Minibinder design against an archaeal flavodoxin

The target is a flavodoxin from Archaea, possibly a single domain of it.

Target sequence: MVFLLNKALIVYYDESSFTKPKNNQQKKVSNEEKVVLELKKLLEEKKFLVDTLNLVPTKKLHLKDQFKKEKEITLSNKMPELNNYKLVLIGTPIVGAMTSSPVINSFIRKITFNSKKTKPLFVMYSTGILHGFELKKLTSLLSMKGIKPIDSASFCSMFEFDSKKLVEVKNFFNRFFEKI

Starting binder sequence: MTVKERIASYAREAARRARANPDNMEEVGSSFAESVVGEFNPEDAYLLMLAIVRAVQKVRRELQ

This is the structural model for those sequences.
């Protein structure tokens, strides 16, 4: 019981993790996964046990499906028991209409809590090419669940994230970790 | 001019601007994308963004 006090969950969606590399080339780590790996490393350095949950839609999504309402997206993942975590990080790619992924939105819509247990703290972030309305959308969805995230950040580049971008992730981590 | 042709034209312009500013391609490409994205509905805006990113990434590879 005491040994599980510092447990974190990172929820994200990385479509590239389900795509076979072309021409037998080695699969590259996506920008989404780079952020997850950095946050996991930083949390582990703080002695957190870290679970990651890459969301899996029941149907493969095509380009236009990024505009679907979250009600139209079903997930094959089993919903985790969120009360088991001290901290939940929700990361969304920035997708069509410069907003949060409907896959991530579908997960948020399914959030429930055991009213007899302590609720986790929430942190949210986004990854993409250009800043948009995704954090505002996530804030709204979480608010409908009675959740106010303690911090948020957006990580954007037209290019593969490099060490400078990962420093931004580390700075975000240091900022929100002071609030835990 | 069709939406597809407009997108292709904007992607070529983004590439041209990136070549003209090799030390600042990301900011130039992003600023241009922001200046034109509002002309498109959400679905076409997404296609525009993909086209611009791909064009700028190609310029970066060519200049390496």
């Amino acid at each position: 019981m005491v040994f599980l006090l510092n447990k974190a969950l990172i929820v994200y969606y990385d479509e590239s993790s389900f795509t076979k590399p072309k021409n037998n080339q080695q699969k590259k780590v996506s920008n989404e996964e780079k952020v997850v790996l950095e946050l996991k490393k930083l949390l582990e350095e703080k002695k957190f046990l870290v679970d990651t949950l890459n969301l899996v839609p029941t149907k493969k999504l095509h380009l236009k499906d990024q505009f679907k309402k979250e009600k139209e997206i079903t997930l094959s993942n089993k919903m985790p028991e969120l009360n088991n975590y001290k901290l939940v990080l929700i990361g969304t790619p920035i997708v069509g209409a410069m907003t949060s992924s409907p896959v991530i939105n579908s997960f948020i819509r399914k959030i429930t809590f055991n009213s007899k247990k302590t609720k986790p703290l929430f942190v949210m972030y986004s990854t993409g090419i250009l800043h948009g309305f995704e954090l505002k959308k996530l804030t709204s969805l979480l608010s409908m669940k009675g959740i106010k995230p303690i911090d948020s950040a957006s990580f954007c580049s037209m290019f593969e994230f490099d060490s400078k971008k990962l420093v931004e992730v580390k700075n975000f981590f240091n900022r929100f970790f002071e609030k835990i | 001019m069709t939406v597809k042709e407009r997108i292709a034209s904007y992607a070529r312009e983004a590439a041209r601007r990136a070549r003209a500013n090799p030390d600042n391609m990301e900011e130039v490409g992003s600023s241009f994308a922001e200046s034109v994205v509002g002309e498109f509905n959400p679905e076409d805006a997404y296609l525009l963004m993909l086209a611009i990113v791909r064009a700028v990434q190609k310029v970066r590879r060519e200049l390496q």

All structures and outcomes here come from computation, and none has been measured in the lab.

1. L47R replaces a leucine on the binder's third helix that has no steady contact with the target. Predicted affinity is essentially unchanged. The arginine finds no lasting partner either, which probably explains why the added charge matters so little. The starting sequence remains the working design.

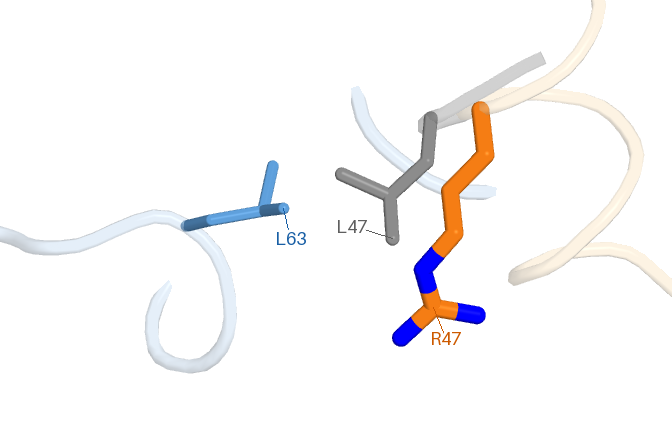
L47R near target L63, with the old side chain in gray, the new one in orange and the target's residues in blue. Each close-up shows one of several predicted models, with close polar atoms joined by dashes; the text counts only contacts that most of the models share.

2. E26M changes a glutamate on the second helix that hydrogen-bonds to target S157 and the backbone of target M158, while lying against target S157 and F159. The variant ranks lower and is set aside. Its placement on the target is uncertain, so its contacts cannot be read. Methionine has a similar reach but lacks the carboxylate, suggesting that the polar contacts help position the binder.

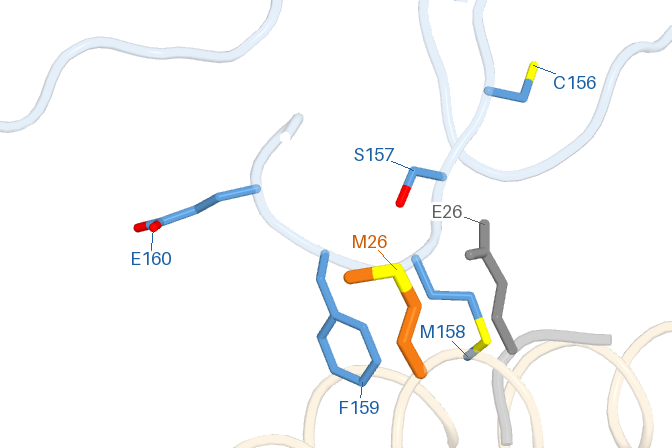
E26M beside target S157, M158 and F159.

3. L50I+Q57K+R60N alters three positions along the third helix. L50 only grazes target L63, Q57 hydrogen-bonds to the backbone of target M158, and both Q57 and R60 rest on target F159. The ranking hardly moves, and the edits are not kept. I50 has no steady contact, K57 stays on F159 without the hydrogen bond, and N60 only brushes that ring. The lost contacts seem dispensable, although the edits could be offsetting one another.

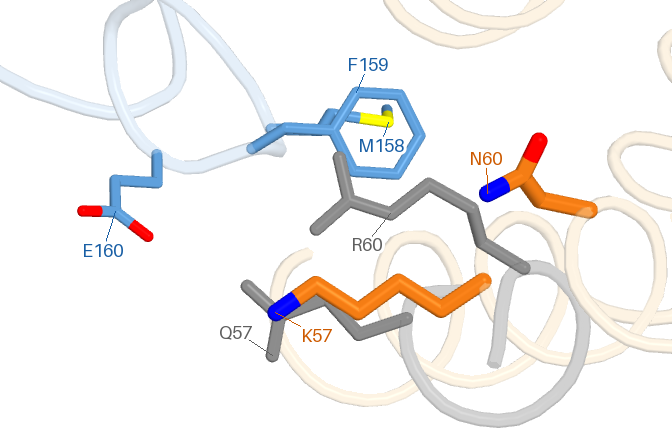
Q57K and R60N beside target M158, F159 and E160.

4. M49S shortens a third-helix methionine that lies against target L130. Predicted affinity rises sharply, and this variant becomes the working design. The serine touches both I129 and L130 of the target. Elsewhere, binder M25 gains contact with target F159, A33 with target L130 and P42 with target F133, while E26 gives up its packing on S157 and its bond to the M158 backbone. Changes this widespread suggest that the methionine was too bulky, and that a small residue lets the helices settle against the target's hydrophobic loop residues.

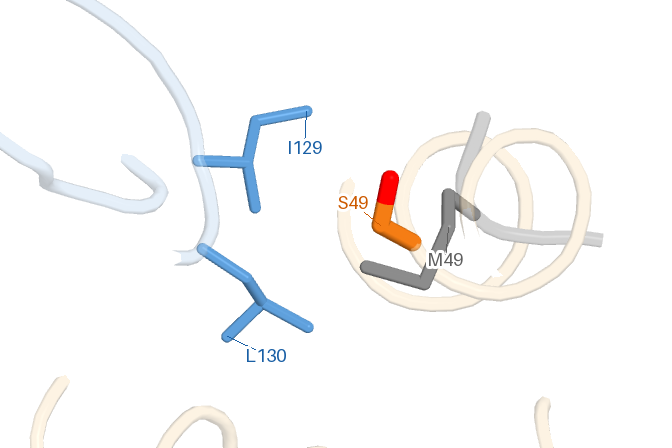
M49S beside target I129 and L130.

5. E26I revisits the glutamate, which in the working design hydrogen-bonds to target S157 and touches target F159. This variant ranks far lower and is dropped. No reliable binding arrangement emerges. Like methionine, isoleucine cannot supply the side-chain hydrogen bond, so both results point to a need for a polar group here.

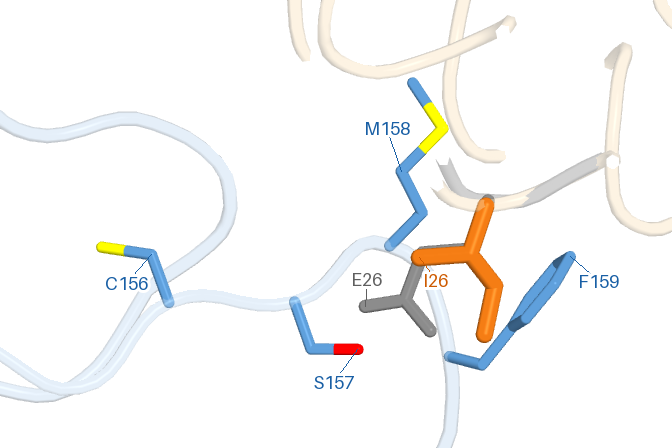
E26I near target S157, M158 and F159, with the variant superimposed on the earlier design's pose.

6. E43Y puts an aromatic ring early in the third helix, where the glutamate contacts target F67 and A97. Predicted affinity falls, so E43 stays. The tyrosine keeps the contact with A97 but loses F67. The ring may fit this edge of the site poorly, and it evidently finds no aromatic partner in F67.

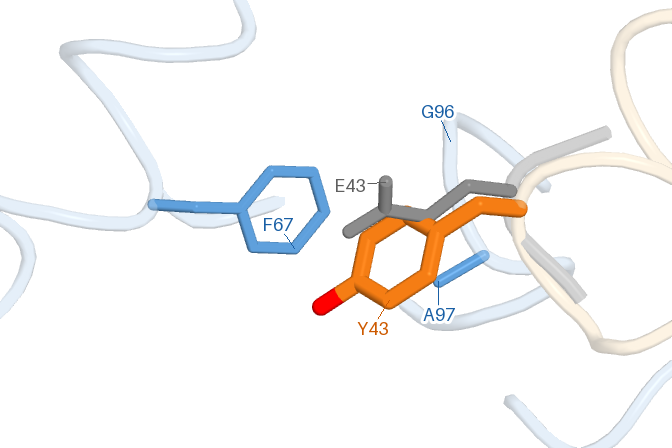
E43Y beside target F67, G96 and A97.

7. P42V replaces the proline at the start of the third helix, which sits against target A97 and F133. The result is a steep drop in rank, and the proline is retained. The modelled complex is too uncertain to assign contacts. Proline restricts the backbone and often suits the first turn of a helix, so valine may sacrifice both that local shape and a close fit to the target.

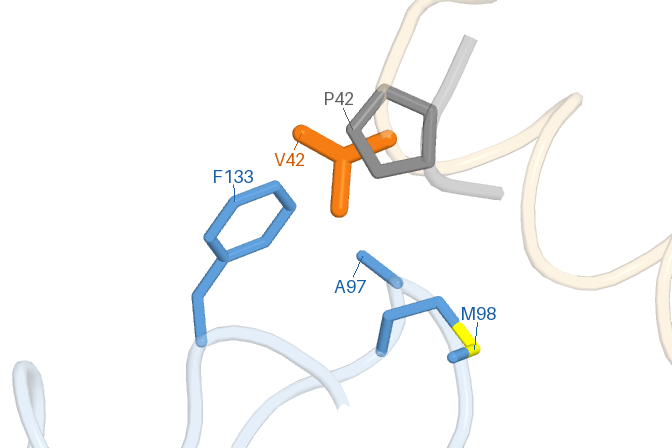
P42V beside target A97, M98 and F133.

8. V37Q exchanges a second-helix valine, in contact with target L130, for a longer polar residue. It ranks lower than the working design and is not adopted. The glutamine makes only glancing contact with target L130 and H131. A compact hydrocarbon probably covers the leucine better than a flexible amide does.

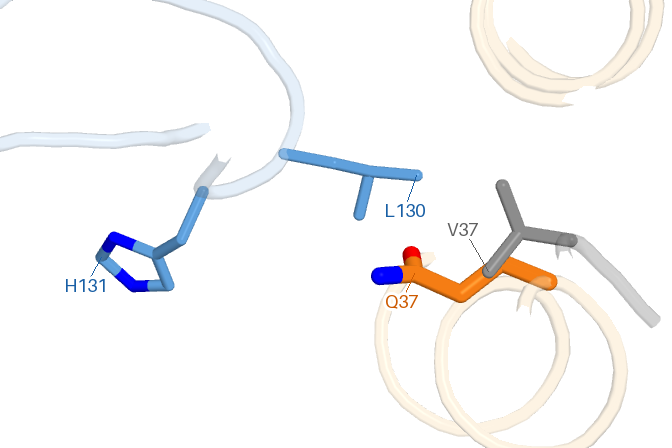
V37Q beside target L130 and H131.

9. E27L+V53I+R60K edits the second and third helices together. E27 has no steady target contact, V53 lies against target I129 and M158, and R60 touches target F159 and forms a salt bridge with target E160. Predicted affinity falls a long way, and all three edits are discarded. The variant has no dependable pose. Extra bulk at 53 could crowd the interface, but no edit can be singled out.

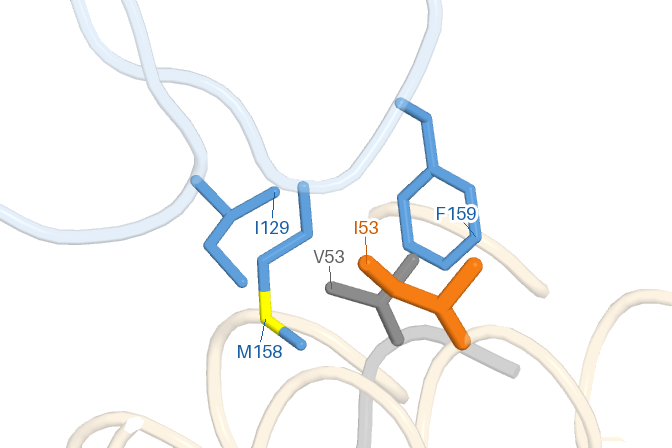
V53I beside target I129, M158 and F159.

10. V37F places a large hydrophobic residue where the valine meets target L130. The variant ranks much lower, leaving V37 in place. The phenylalanine reaches target M98 as well as L130, and binder E26 gains contacts with target S157 and M158. However, the M25 contact with target F159 and the P42 contact with target F133, both gained with M49S, disappear. The ring may wedge the binder out of its closer fit. Together with V37Q, this suggests that 37 needs to be both nonpolar and compact.

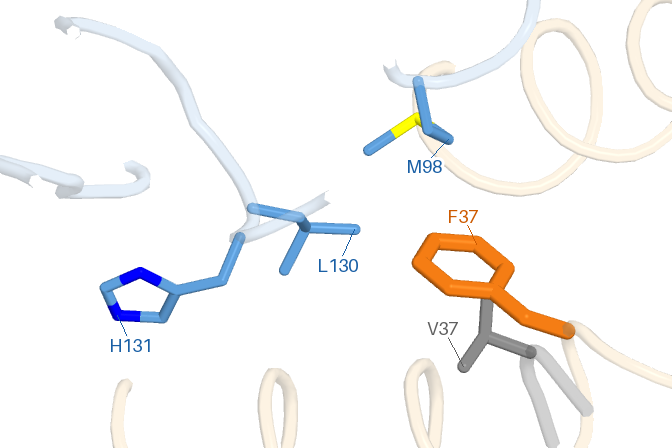
V37F beside target M98, L130 and H131.

11. S30A+Q57E+R60H changes a second-helix serine that skims target L130 and M158, along with two third-helix residues on target F159. Of these, Q57 also bonds to the target's M158 backbone and R60 pairs with target E160. A large fall in predicted affinity follows, and the working design is unchanged. With no trustworthy placement, the cause is unresolved. Losing the serine hydroxyl could matter, as could adding an acid and removing the arginine near E160.

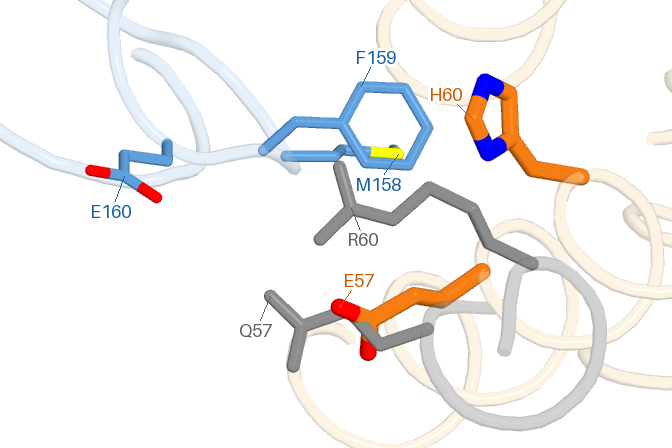
Q57E and R60H beside target M158, F159 and E160.

12. G29A adds a methyl group to a second-helix glycine that lightly touches target M158. The variant ranks about level with the working design and is not carried forward. The alanine now sits against M158, while binder V56 loses its contact with that residue. One contact appears simply to be traded for another.

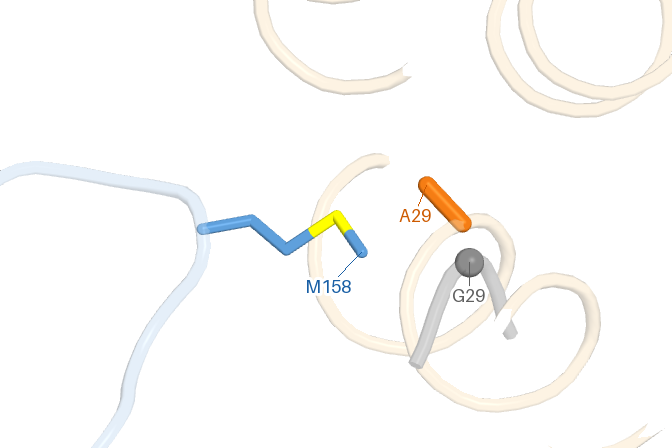
G29A beside target M158.

13. G29E puts a longer, charged side chain on the same glycine at the edge of target M158. Predicted affinity falls steeply, so G29 remains. The binder's position can no longer be modelled with confidence. Since alanine is tolerated, the likely problem is glutamate's size, its charge or both, so near a hydrophobic side chain.

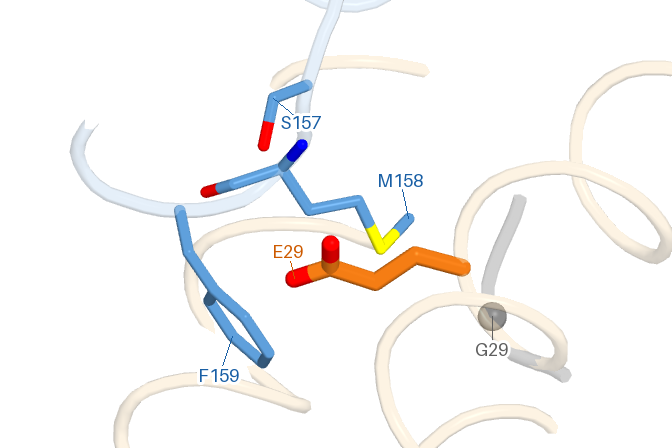
G29E near target S157, M158 and F159, with the variant superimposed on the earlier design's pose.

14. M25F+V53G+V56A enlarges one residue on the second helix and shrinks two on the third. M25 contacts target F159, V53 contacts target I129 and M158, and V56 contacts target M158 and F159. The variant ranks higher and becomes the working design. F25 and A56 keep their predecessors' partners, while G53 only grazes them. Binder S30 gains a hydrogen bond to the target's M158 backbone, and binder E34 meets target L130 and bonds to the backbone of target H131. Binder A33 leaves L130, and Q57 leaves M158 and F159. The smaller residues may let the second helix engage more closely, though this variant alone cannot divide the credit.

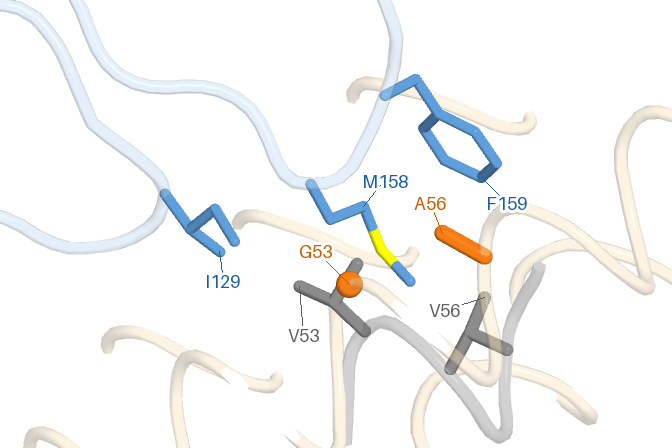
V53G and V56A beside target I129, M158 and F159.

15. F25M restores the original methionine in place of the phenylalanine resting on target F159. Predicted affinity rises, and the edit joins the working design. Methionine contacts the same ring, so the contacts alone do not explain the gain, though a flexible chain may fit more easily. The comparison does show that the previous improvement comes from V53G+V56A as a pair, with M25F working against it.

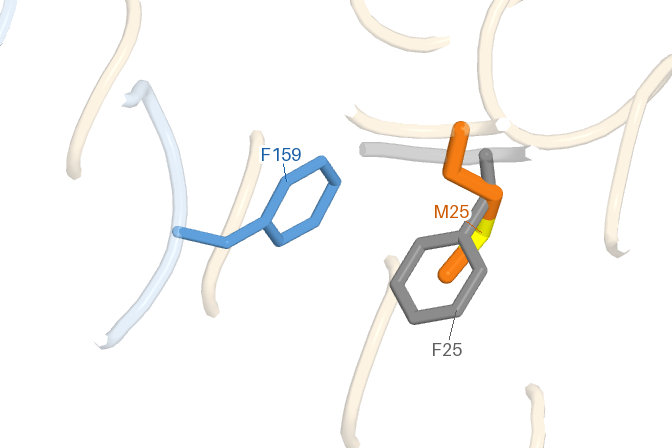
F25M beside target F159.

16. E43I replaces the glutamate that now contacts only A97 on the target. There is no appreciable change in rank, and E43 is kept. The isoleucine scarcely reaches A97, while binder E27 gains a salt bridge with target K164. Position 43 seems not to require its charge, so the earlier loss with tyrosine may reflect the ring's size or shape.

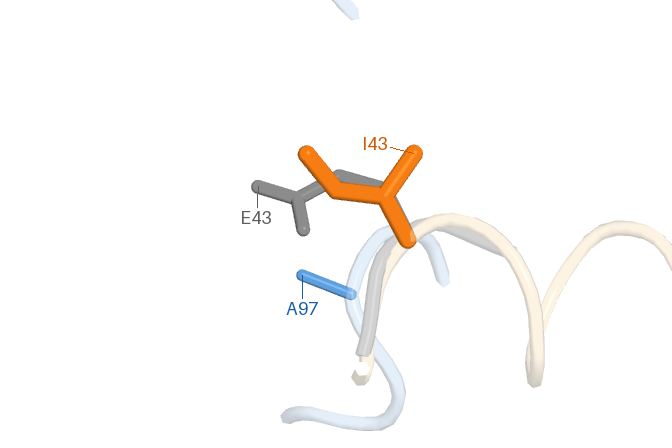
E43I beside target A97.

The best design is the one from variant 15, which carries M49S+V53G+V56A. It ranks far higher than the starting binder, and its interface is predicted with confidence.

Final binder sequence: MTVKERIASYAREAARRARANPDNMEEVGSSFAESVVGEFNPEDAYLLSLAIGRAAQKVRRELQ

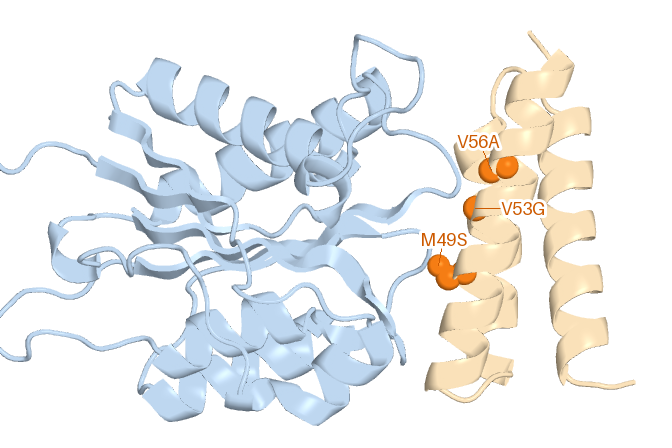
The whole final complex, with the target in pale blue, the binder in pale orange and the side chains that differ from the start as orange spheres.

The predictions favor a binder that leaves room for the target's hydrophobic loop residues I129, L130, M158 and F159. That means small side chains along the third helix: serine at 49, and glycine at 53 together with alanine at 56. Around them, binder V37 and L48 cover target L130, I52 meets target I129 and M158, and A18, M25 and V59 gather around target F159. Binder P42 sits on target A97 and F133, while Y46 spans target L63, V95, G96 and M98. Of these surrounding positions, the variants support a compact nonpolar residue at 37, proline at 42 and methionine over phenylalanine at 25; the others are untested.

The modelled polar anchors lie on the second helix. Binder E26 bonds to target S157 and pairs with target K165, S30 bonds to the target's M158 backbone, and E34 bonds to target H131. Only E26 is tested on its own, and the predictions favor keeping it. They weigh against hydrophobic replacements at 26, glutamate at 29, glutamine or phenylalanine at 37, valine at 42 and tyrosine at 43. Arginine at 47, alanine at 29 and isoleucine at 43 are tolerated but bring no predicted gain.